Editing a minibinder against an ATP-cone domain-containing protein

The target is an ATP-cone domain-containing protein from Candidatus Amesbacteria.

Target sequence: MQVIKRDGSLESFQQEKIARVAAAAGVEKTDAQALASRVSAWVYRTAQDGKIASSELRDKVLEEMEEINPYAAGLFRWYQKTKIS

Starting binder: QDEEEEEEEFMEFMKEMIELMKEALEAAEEGGEVDEEEIEFLESIFRQDPETIIKIFRAAFALVKFWQAIEGEEEEQ

The predicted pose of the binder on its target:
């Protein structure tokens, strides 16, 4: 499973990175692993030819984080919008 | 790498983020064109207690680090 970065390069998809993001956000370890598993299952269902766009992965991770910490997800979206302009 | 280096990165991130948020709020007060929902959201974060605010910034920092690794956007050094 590969993630297609914005520049077109490929990065290996790593479920453990997603679990670490959730844990760093204050999610208890078991719940962080469950979140990472849900994202991973979604990735394998959504990918085409074993590849998924980084923007799609970002949006799915943000979707999961909004349920856990909506302030953090919203702040991240605001930060990205600020950098684009 | 180790916890000390990442903690320094977090402190810089938090400082930068607070400055950006304050600049947006100040621009709104000076009569700039503003998204009222955005301003209320930023203000609602500052209304939280200090422990909650720090947790919000830590979670946002984790998302930024994750996103940087996936996008390859920030620091390629």
């Amino acid at each position: 499973m590969q993630v297609i970065k914005r520049d077109g390069s490929l990065e290996s998809f790593q479920q453990e990175k997603i679990a670490r993001v959730a844990a760093a956000a204050g999610v208890e370890k078991t719940d962080a692993q469950a979140l990472a598993s849900r994202v991973s299952a979604w990735v394998y269902r959504t990918a085409q030819d074993g590849k998924i766009a980084s923007s799609e992965l970002r949006d799915k991770v943000l979707e999961e984080m909004e349920e856990i910490n909506p302030y953090a997800a919203g702040l991240f979206r605001w930060y990205q919008k600020t950098k684009i302009s | 790498q180790d916890e000390e280096e990442e903690e320094e990165e977090f402190m810089e991130f938090m400082k930068e983020m607070i400055e950006l948020m304050k600049e947006a709020l100040e621009a709104a007060e000076e009569g700039g064109e503003v998204d009222e929902e955005e301003i209320e959201f930023l203000e609602s974060i500052f209304r939280q207690d200090p422990e909650t605010i720090i947790k919000i910034f830590r979670a946002a920092f984790a998302l930024v680090k994750f996103w940087q690794a996936i996008e390859g956007e920030e620091e390629e050094q």

All structures and binding changes here come from a computational model, and none is measured.

Candidate 1. Ser44Ile + Trp67Leu edits the starting binder, our first baseline. Ser44, in helix 2, grazes target Tyr71; Trp67, in helix 3, lies against target Ser54, Arg58 and Phe76. The predicted effect on binding is neutral, so the baseline stays. Ile44 meets target Tyr71, but binder Gln48 loses its hydrogen bond to that ring; Leu67 keeps target Arg58 and Phe76. Gains and losses may cancel.

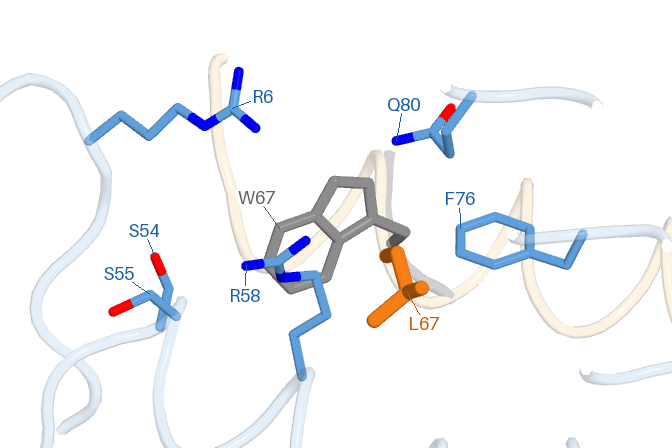
Trp67Leu near target Ser54, Arg58 and Phe76, with the old side chain gray, the new one orange and target residues blue. In every panel, a dashed line is a polar contact in that particular model; some don't hold up in repeat predictions, and the text doesn't count them.

Candidate 2. Leu20Val + Phe41Met + Ile56Leu + Ala59Val spans all three helices. Leu20 contacts target Trp78 and Tyr79; Phe41, target Tyr71, Gly74 and Leu75; Ile56, target Tyr71; and Ala59, target Ala25. The computed binding verdict is unfavorable. Leu56 and Val59 reach target Ala72, but Val20 loses target Tyr79 and Met41 trades target Tyr71 for Trp78. Thinner cover on the two tyrosines may be the cost.

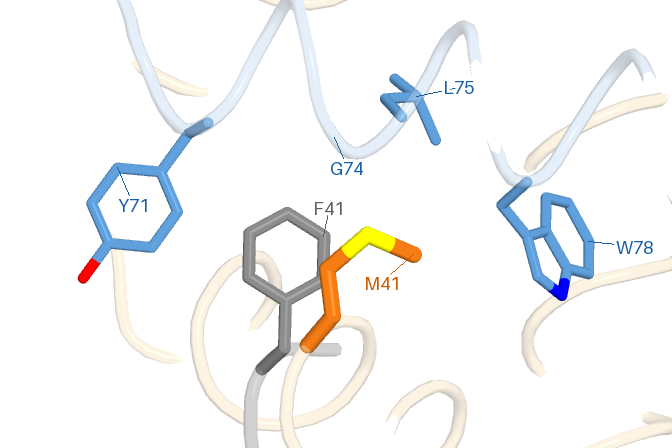
Phe41Met beside target Tyr71, Gly74, Leu75 and Trp78.

Candidate 3. Met21Gln + Ile45Trp + Ile70Trp changes one residue per helix. Met21 touches target Leu75 and Trp78; Ile45, target Tyr71 and Leu75; and Ile70, target Ser54 and Leu57. With these edits in place, predicted binding falls sharply. Trp70 gains contacts, including a hydrogen bond to target Glu11, but Gln21 loses target Leu75 and Trp45 loses target Tyr71. The gains apparently cannot repay disturbed hydrophobic packing.

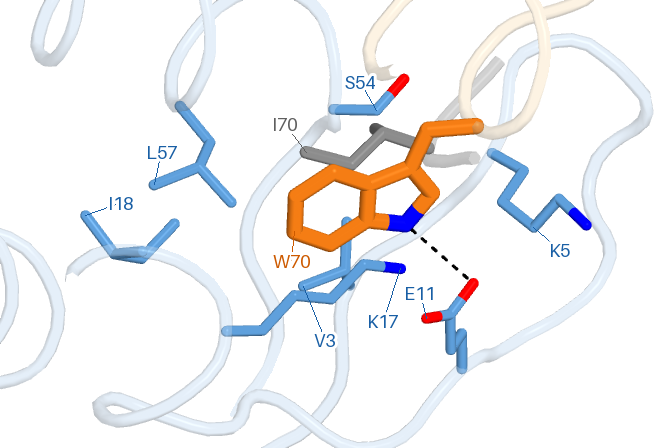
Ile70Trp among target Val3, Glu11, Lys17, Ile18 and Leu57.

Candidate 4. Next is Leu42Ile + Arg58Tyr + Ala62Asp + Ala69Leu. Leu42, in helix 2, rests on target Trp78. In helix 3, Ala62 meets target Val21, while Arg58 and Ala69 only skim the target. If these edits go ahead, the baseline is expected to remain much the better binder. Ile42 keeps its contact, Tyr58 finds no lasting one, Asp62 meets target Ala24 and Leu69 meets target Lys17. Placing a charge against a nonpolar patch is a plausible penalty.

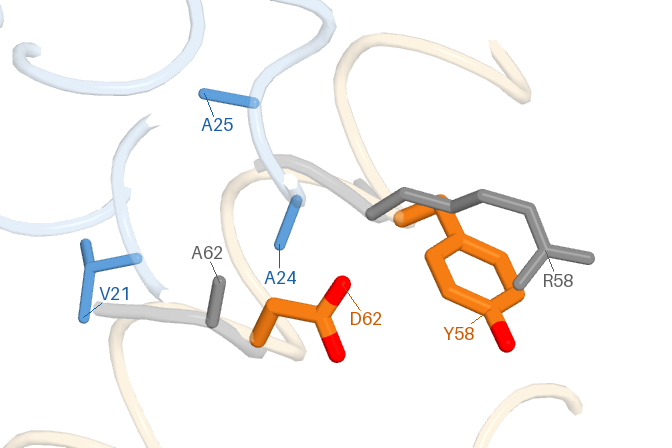
Ala62Asp + Arg58Tyr near target Val21, Ala24 and Ala25.

Candidate 5. Glu38Asp + Glu71His replaces two glutamates. Glu38, in helix 2, hydrogen-bonds to target Trp78 and pairs with target Lys81; Glu71, ending helix 3, pairs with target Arg6 and hydrogen-bonds to target Ser54. The modelled effect on binding is positive, and both edits carry forward. Asp38 keeps its salt bridge. His71 retains the Ser54 bond and hydrogen-bonds to target Arg6, including backbone to backbone, which may anchor the helix end.

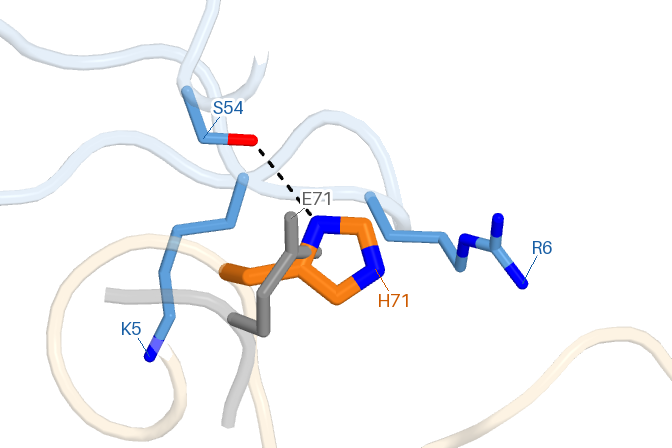
Glu71His beside target Lys5, Arg6 and Ser54.

Candidate 6. Consider Ala24Ser + Ile70Arg + Glu74Lys + Glu76Lys. Binder Ala24, in helix 1, grazes target Trp78, and Ile70 contacts target Ser54 and Leu57. In the tail, Glu74 brushes target Arg6 and Glu76 forms a salt bridge with it. The predicted binding verdict is unfavorable. Neither lysine holds a contact, and Arg70 exchanges target Leu57 for Lys5. Added positive charge probably suits this basic region poorly.

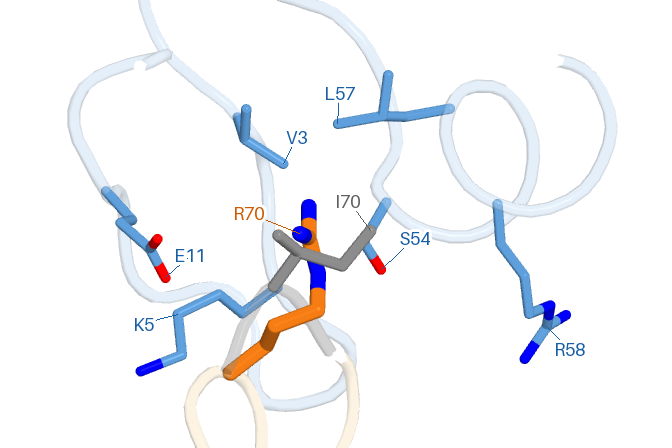
Ile70Arg near target Lys5, Ser54, Leu57 and Arg58.

Candidate 7. Ala24Tyr + Val64Ala alters the alanine near target Trp78 and a helix 3 valine touching target Phe76 and Tyr79. With the pair in place, computed binding falls. Tyr24 now rests on the tryptophan, but Ala64 loses target Tyr79. Shrinking the valine may leave a gap against the aromatic rings.

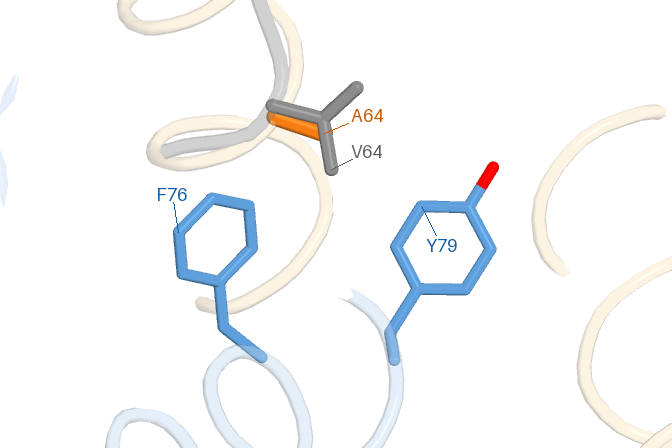
Val64Ala beside target Phe76 and Tyr79.

Candidate 8. Ala59Phe + Glu76Gln changes a helix 3 contact with target Ala25 and the tail's salt bridge to target Arg6. If the pair goes ahead, the baseline is predicted to stay the better binder. Phe59 reaches target Met65, Ile68, Asn69 and Ala72, but binder Phe66 loses target Ile18 and Leu57, and the bridge disappears. The new ring may wedge the helix out of position.

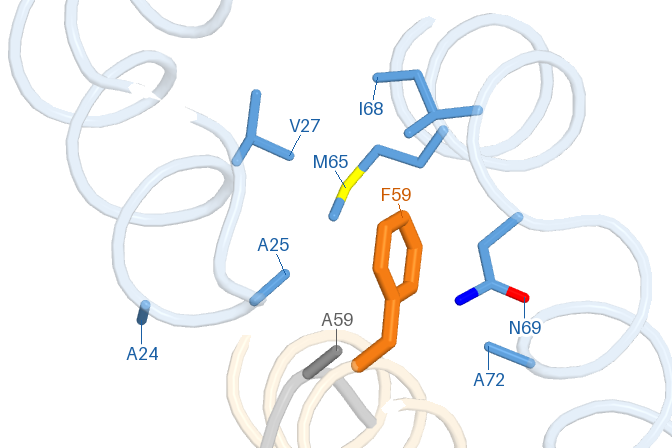
Ala59Phe among target Ala25, Met65, Ile68, Asn69 and Ala72.

Candidate 9. Glu3Pro + Met17Asn + Leu20Arg + Ala24Tyr lies wholly in helix 1. Glu3 has no lasting contact. Met17 touches target Leu75, Trp78 and Tyr79, Leu20 touches the latter two, and Ala24 skims the tryptophan. The predicted effect on binding is positive, giving a new baseline. Asn17 keeps target Tyr79, Arg20 and Tyr24 lie against target Trp78, and Arg20 hydrogen-bonds to the backbone of target Thr82. That bond may help, although no edit is isolated.

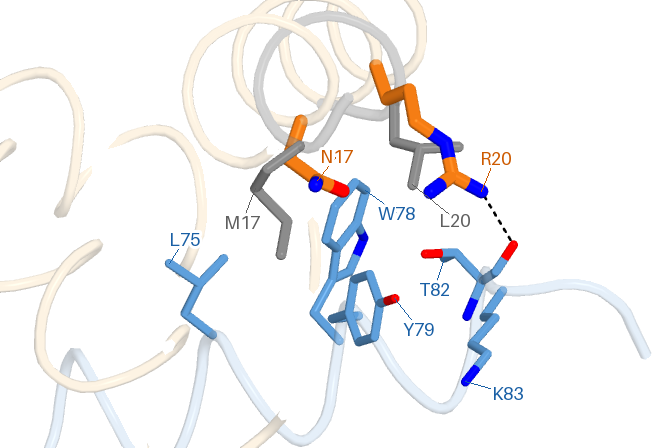
Leu20Arg + Met17Asn near target Leu75, Trp78, Tyr79 and Thr82.

Candidate 10. Now take Arg20Ser + Phe41Tyr + Leu63Arg. Arg20 holds target Trp78 and Thr82, and Phe41 covers target Tyr71, Gly74 and Leu75. Leu63, in helix 3, sits among target Val21, Leu62, Met65 and Phe76. The computed binding verdict is strongly unfavorable. No reliable bound arrangement emerges, so new contacts cannot be read. Burying arginine's charge at position 63 is a likely difficulty.

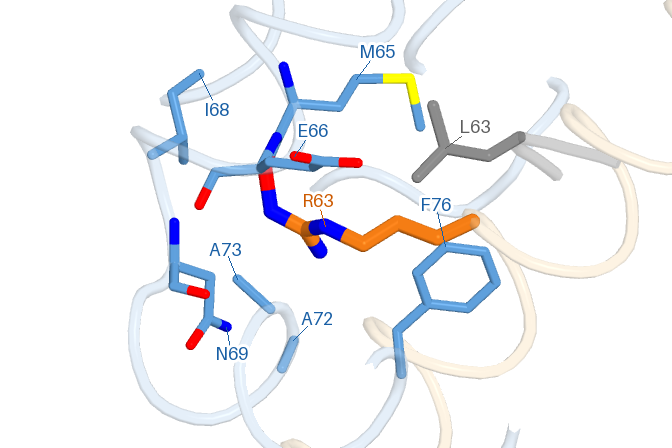
Leu63Arg with target Met65, Ala72 and Phe76.

Candidate 11. Glu6Ile + Gln48Lys + Trp67Ser affects three separate sites. Glu6, in helix 1, grazes target Arg20; loop residue Gln48 hydrogen-bonds to target Tyr71; and Trp67 spans target Ser54, Ser55, Arg58, Phe76 and Gln80. With these edits in place, predicted binding rises, and all are kept. Ile6 has no stable partner, Lys48 preserves the hydrogen bond, and Ser67 still meets target Arg58 and Phe76. Binder Ala62 and Ile70 gain contacts, suggesting that helix 3 settles differently.

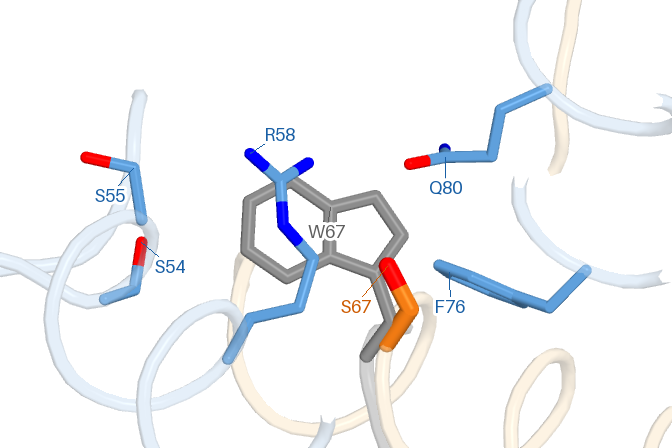
Trp67Ser beside target Ser54, Ser55, Arg58, Phe76 and Gln80.

Candidate 12. Phe41Leu + Ala69Arg replaces the ring over target Tyr71, Gly74 and Leu75 and an alanine skimming target Lys5, Glu11 and Lys17. If the pair goes ahead, the baseline is expected to be outperformed, so both edits are adopted. Leu41 loses target Leu75, but binder Met21 regains it, and binder Ser44 and Ile45 meet target Tyr71. Arg69 forms a salt bridge with target Glu11, though close to the target's positive Lys17. The smaller leucine may let its neighbors pack closer.

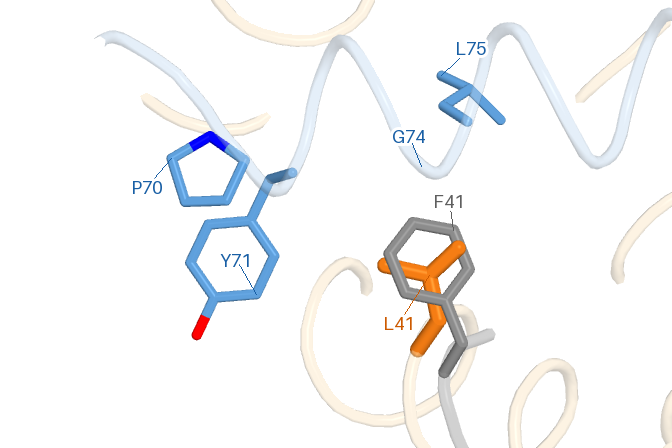
Phe41Leu near target Pro70, Tyr71, Gly74 and Leu75.

Candidate 13. In Phe57His + Ala62Thr + Gly72Ser, helix 3 residue Phe57 starts against target Leu75, Ala62 against target Ala24 and Ala25, and tail residue Gly72 just within reach of target Lys5. The modelled effect on binding is strongly negative. His57 keeps its partner and Thr62 adds target Val21, but contacts with target Leu57, Tyr71 and Tyr79 thin elsewhere. A more polar ring at 57 or crowding at 62 could be responsible.

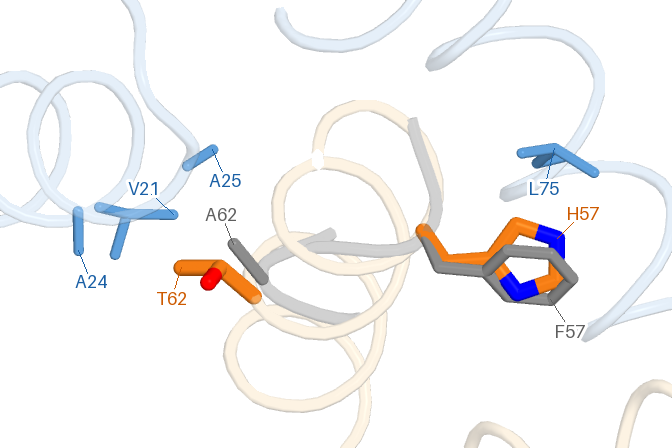
Ala62Thr + Phe57His with target Val21, Ala24, Ala25 and Leu75.

Candidate 14. Turn to Arg47Ser + Ser67Glu + His71Asn. Arg47, in helix 2, has no stable target partner; Ser67 touches target Arg58 and Phe76; and His71 hydrogen-bonds to target Arg6, Ser54 and Arg58. The predicted binding verdict is neutral, leaving the baseline unchanged. Asn71 retains only target Arg6, while Glu67 forms a salt bridge with target Arg58 that may compensate.

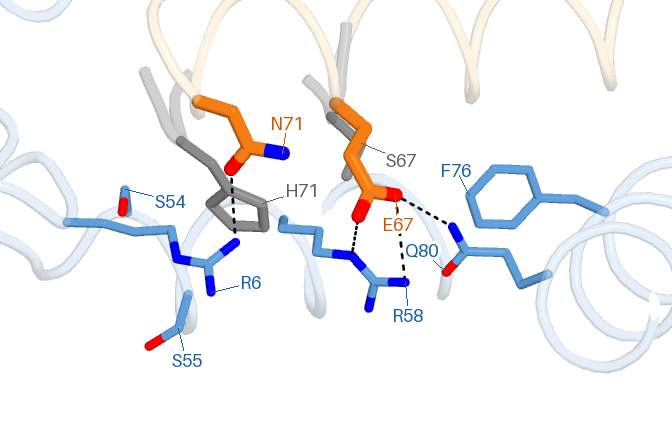
His71Asn + Ser67Glu near target Arg6, Ser54, Arg58 and Phe76.

Candidate 15. Phe57Tyr + Ala62Ser adds hydroxyls to the ring on target Leu75 and the methyl on target Ala24 and Ala25. With both in place, computed binding falls steeply. Neither new residue maintains a target contact. These nonpolar surfaces probably offer a hydroxyl nothing to replace its bonds with water.

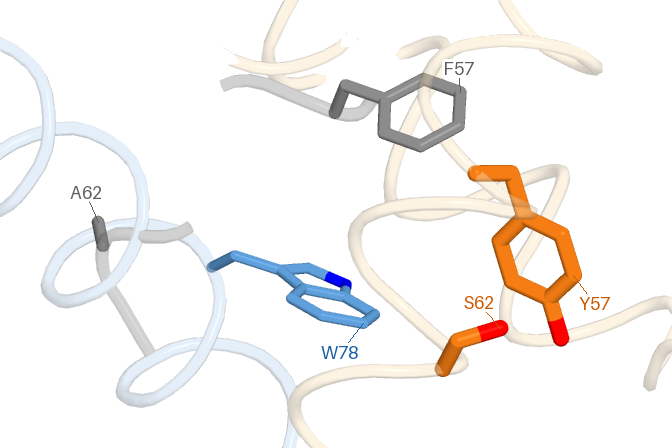
Ala62Ser + Phe57Tyr with target Trp78, the old binder superimposed on the new pose.

Candidate 16. Leu63Arg + Phe66Met + Ile70Phe runs along helix 3. Leu63 touches target Phe76; Phe66, target Ile18, Val21, Leu57 and Val61; and Ile70, target Ser54, Leu57 and Arg58. If these edits go ahead, the baseline is predicted to be by far the better binder. The candidate cannot be placed with confidence. It shares Leu63Arg with candidate 10, which casts suspicion on that edit without isolating it.

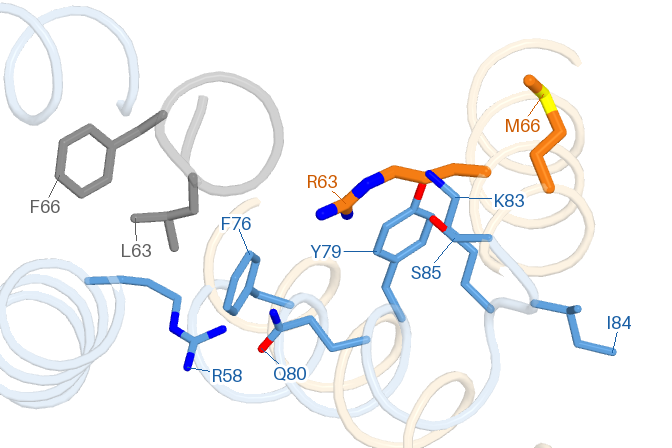
Phe66Met + Leu63Arg superimposed on the earlier design's pose, with target Arg58, Phe76, Tyr79 and Gln80.

Candidate 17. Met21Trp + Ile56Leu changes the methionine on target Leu75 and Trp78 and the isoleucine on target Tyr71. The predicted effect on binding is strongly negative. Leu56 adds target Ala72, but Trp21 loses target Leu75 and binder Lys48 loses its hydrogen bond. Glutamine at 21 also loses that leucine, suggesting that a flexible, nonpolar chain fits best.

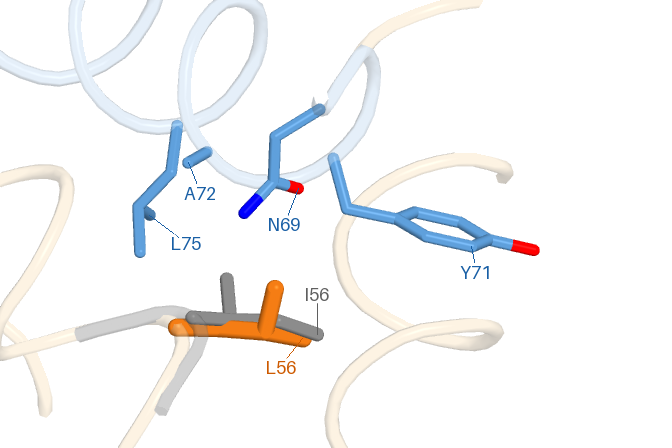
Ile56Leu beside target Asn69, Tyr71, Ala72 and Leu75.

Candidate 18. Asp49Ser + Arg69Glu alters a loop residue without lasting target contact and the arginine paired with target Glu11. The computed binding verdict is neutral, and the baseline stands. Glu69 pairs with target Lys17 while lying near target Glu11. Either charge meets both attraction and repulsion, which may explain the tie.

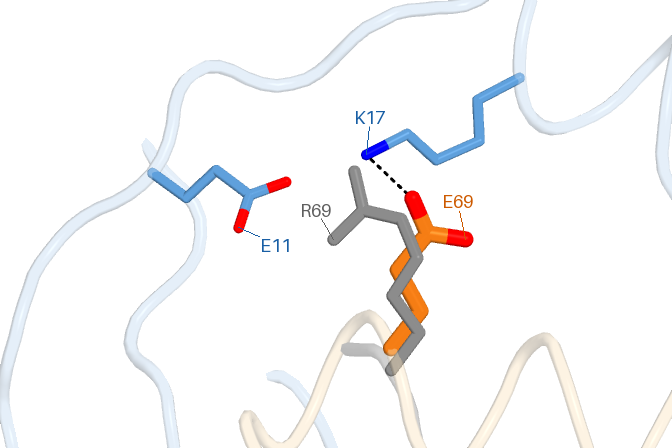
Arg69Glu with target Glu11 and Lys17.

Candidate 19. In Asn17Gln + Val64Tyr + Phe66Tyr, Asn17 starts on target Tyr79, Val64 on target Phe76 and Tyr79, and Phe66 among target Ile18, Val21, Leu57 and Val61. With these edits in place, predicted binding falls sharply. Most contacts persist, though Tyr66 loses target Leu57 and binder Phe13 loses target Tyr79. The contacts hardly explain so large a drop; a buried hydroxyl or crowding may contribute.

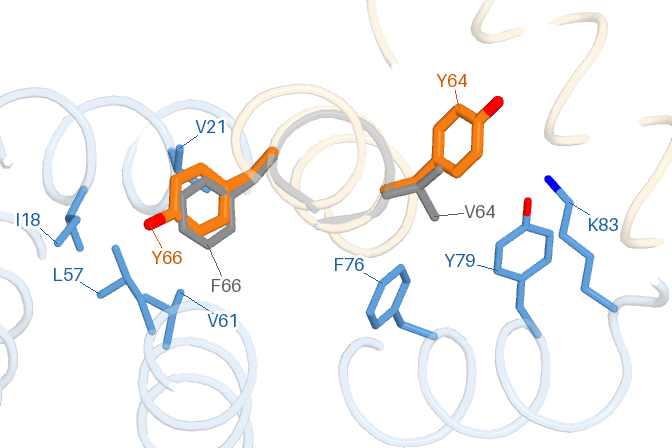
Phe66Tyr + Val64Tyr among target Ile18, Val21, Leu57, Val61, Phe76 and Tyr79.

The overall best is candidate 12, which also carries the edits of candidates 5, 9 and 11. It is predicted to bind far better than the start, with a confidently modelled interface.

Final binder: QDPEEIEEEFMEFMKENIERMKEYLEAAEEGGEVDEEDIELLESIFRKDPETIIKIFRAAFALVKFSQRIHGEEEEQ

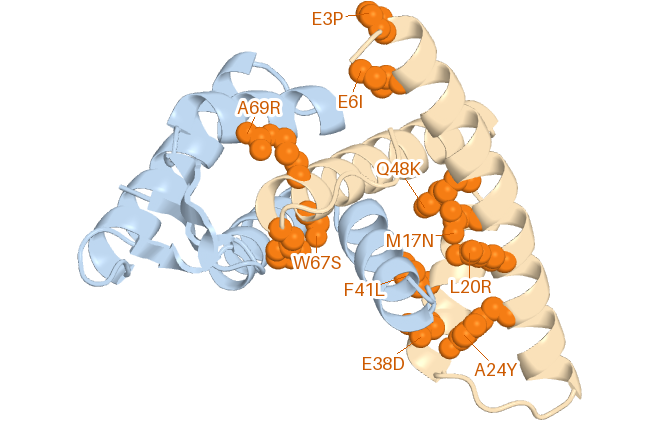
The final complex, with the target pale blue, the binder pale orange and side chains that differ from the start as orange spheres.

Because edits come in groups, preferences at single positions remain inferences. The predictions favor nonpolar cover for the target helix bearing Tyr71, Leu75, Phe76, Trp78 and Tyr79, supplied by binder Met21, Leu41, Leu42, Ile45, Ile56, Phe57, Leu63 and Val64. They also favor binder Phe66 in the target's Ile18, Val21, Leu57 and Val61 pocket, and small alanines at binder positions 59 and 62 facing target Ala24 and Ala25.

Around this core, they favor polar partners: binder Asp38 for target Lys81, a hydrogen-bonding residue at 48 for target Tyr71, and His71 with an acidic tail for target Arg6. Binder position 67 needs no large ring, and 69 accepts either charge. The predictions argue against charge at 63, polar groups at 57, 62 and 66, extra bulk at 21, 59 and 70, a marked size change at 64, and positive charge facing target Lys5 and Arg6.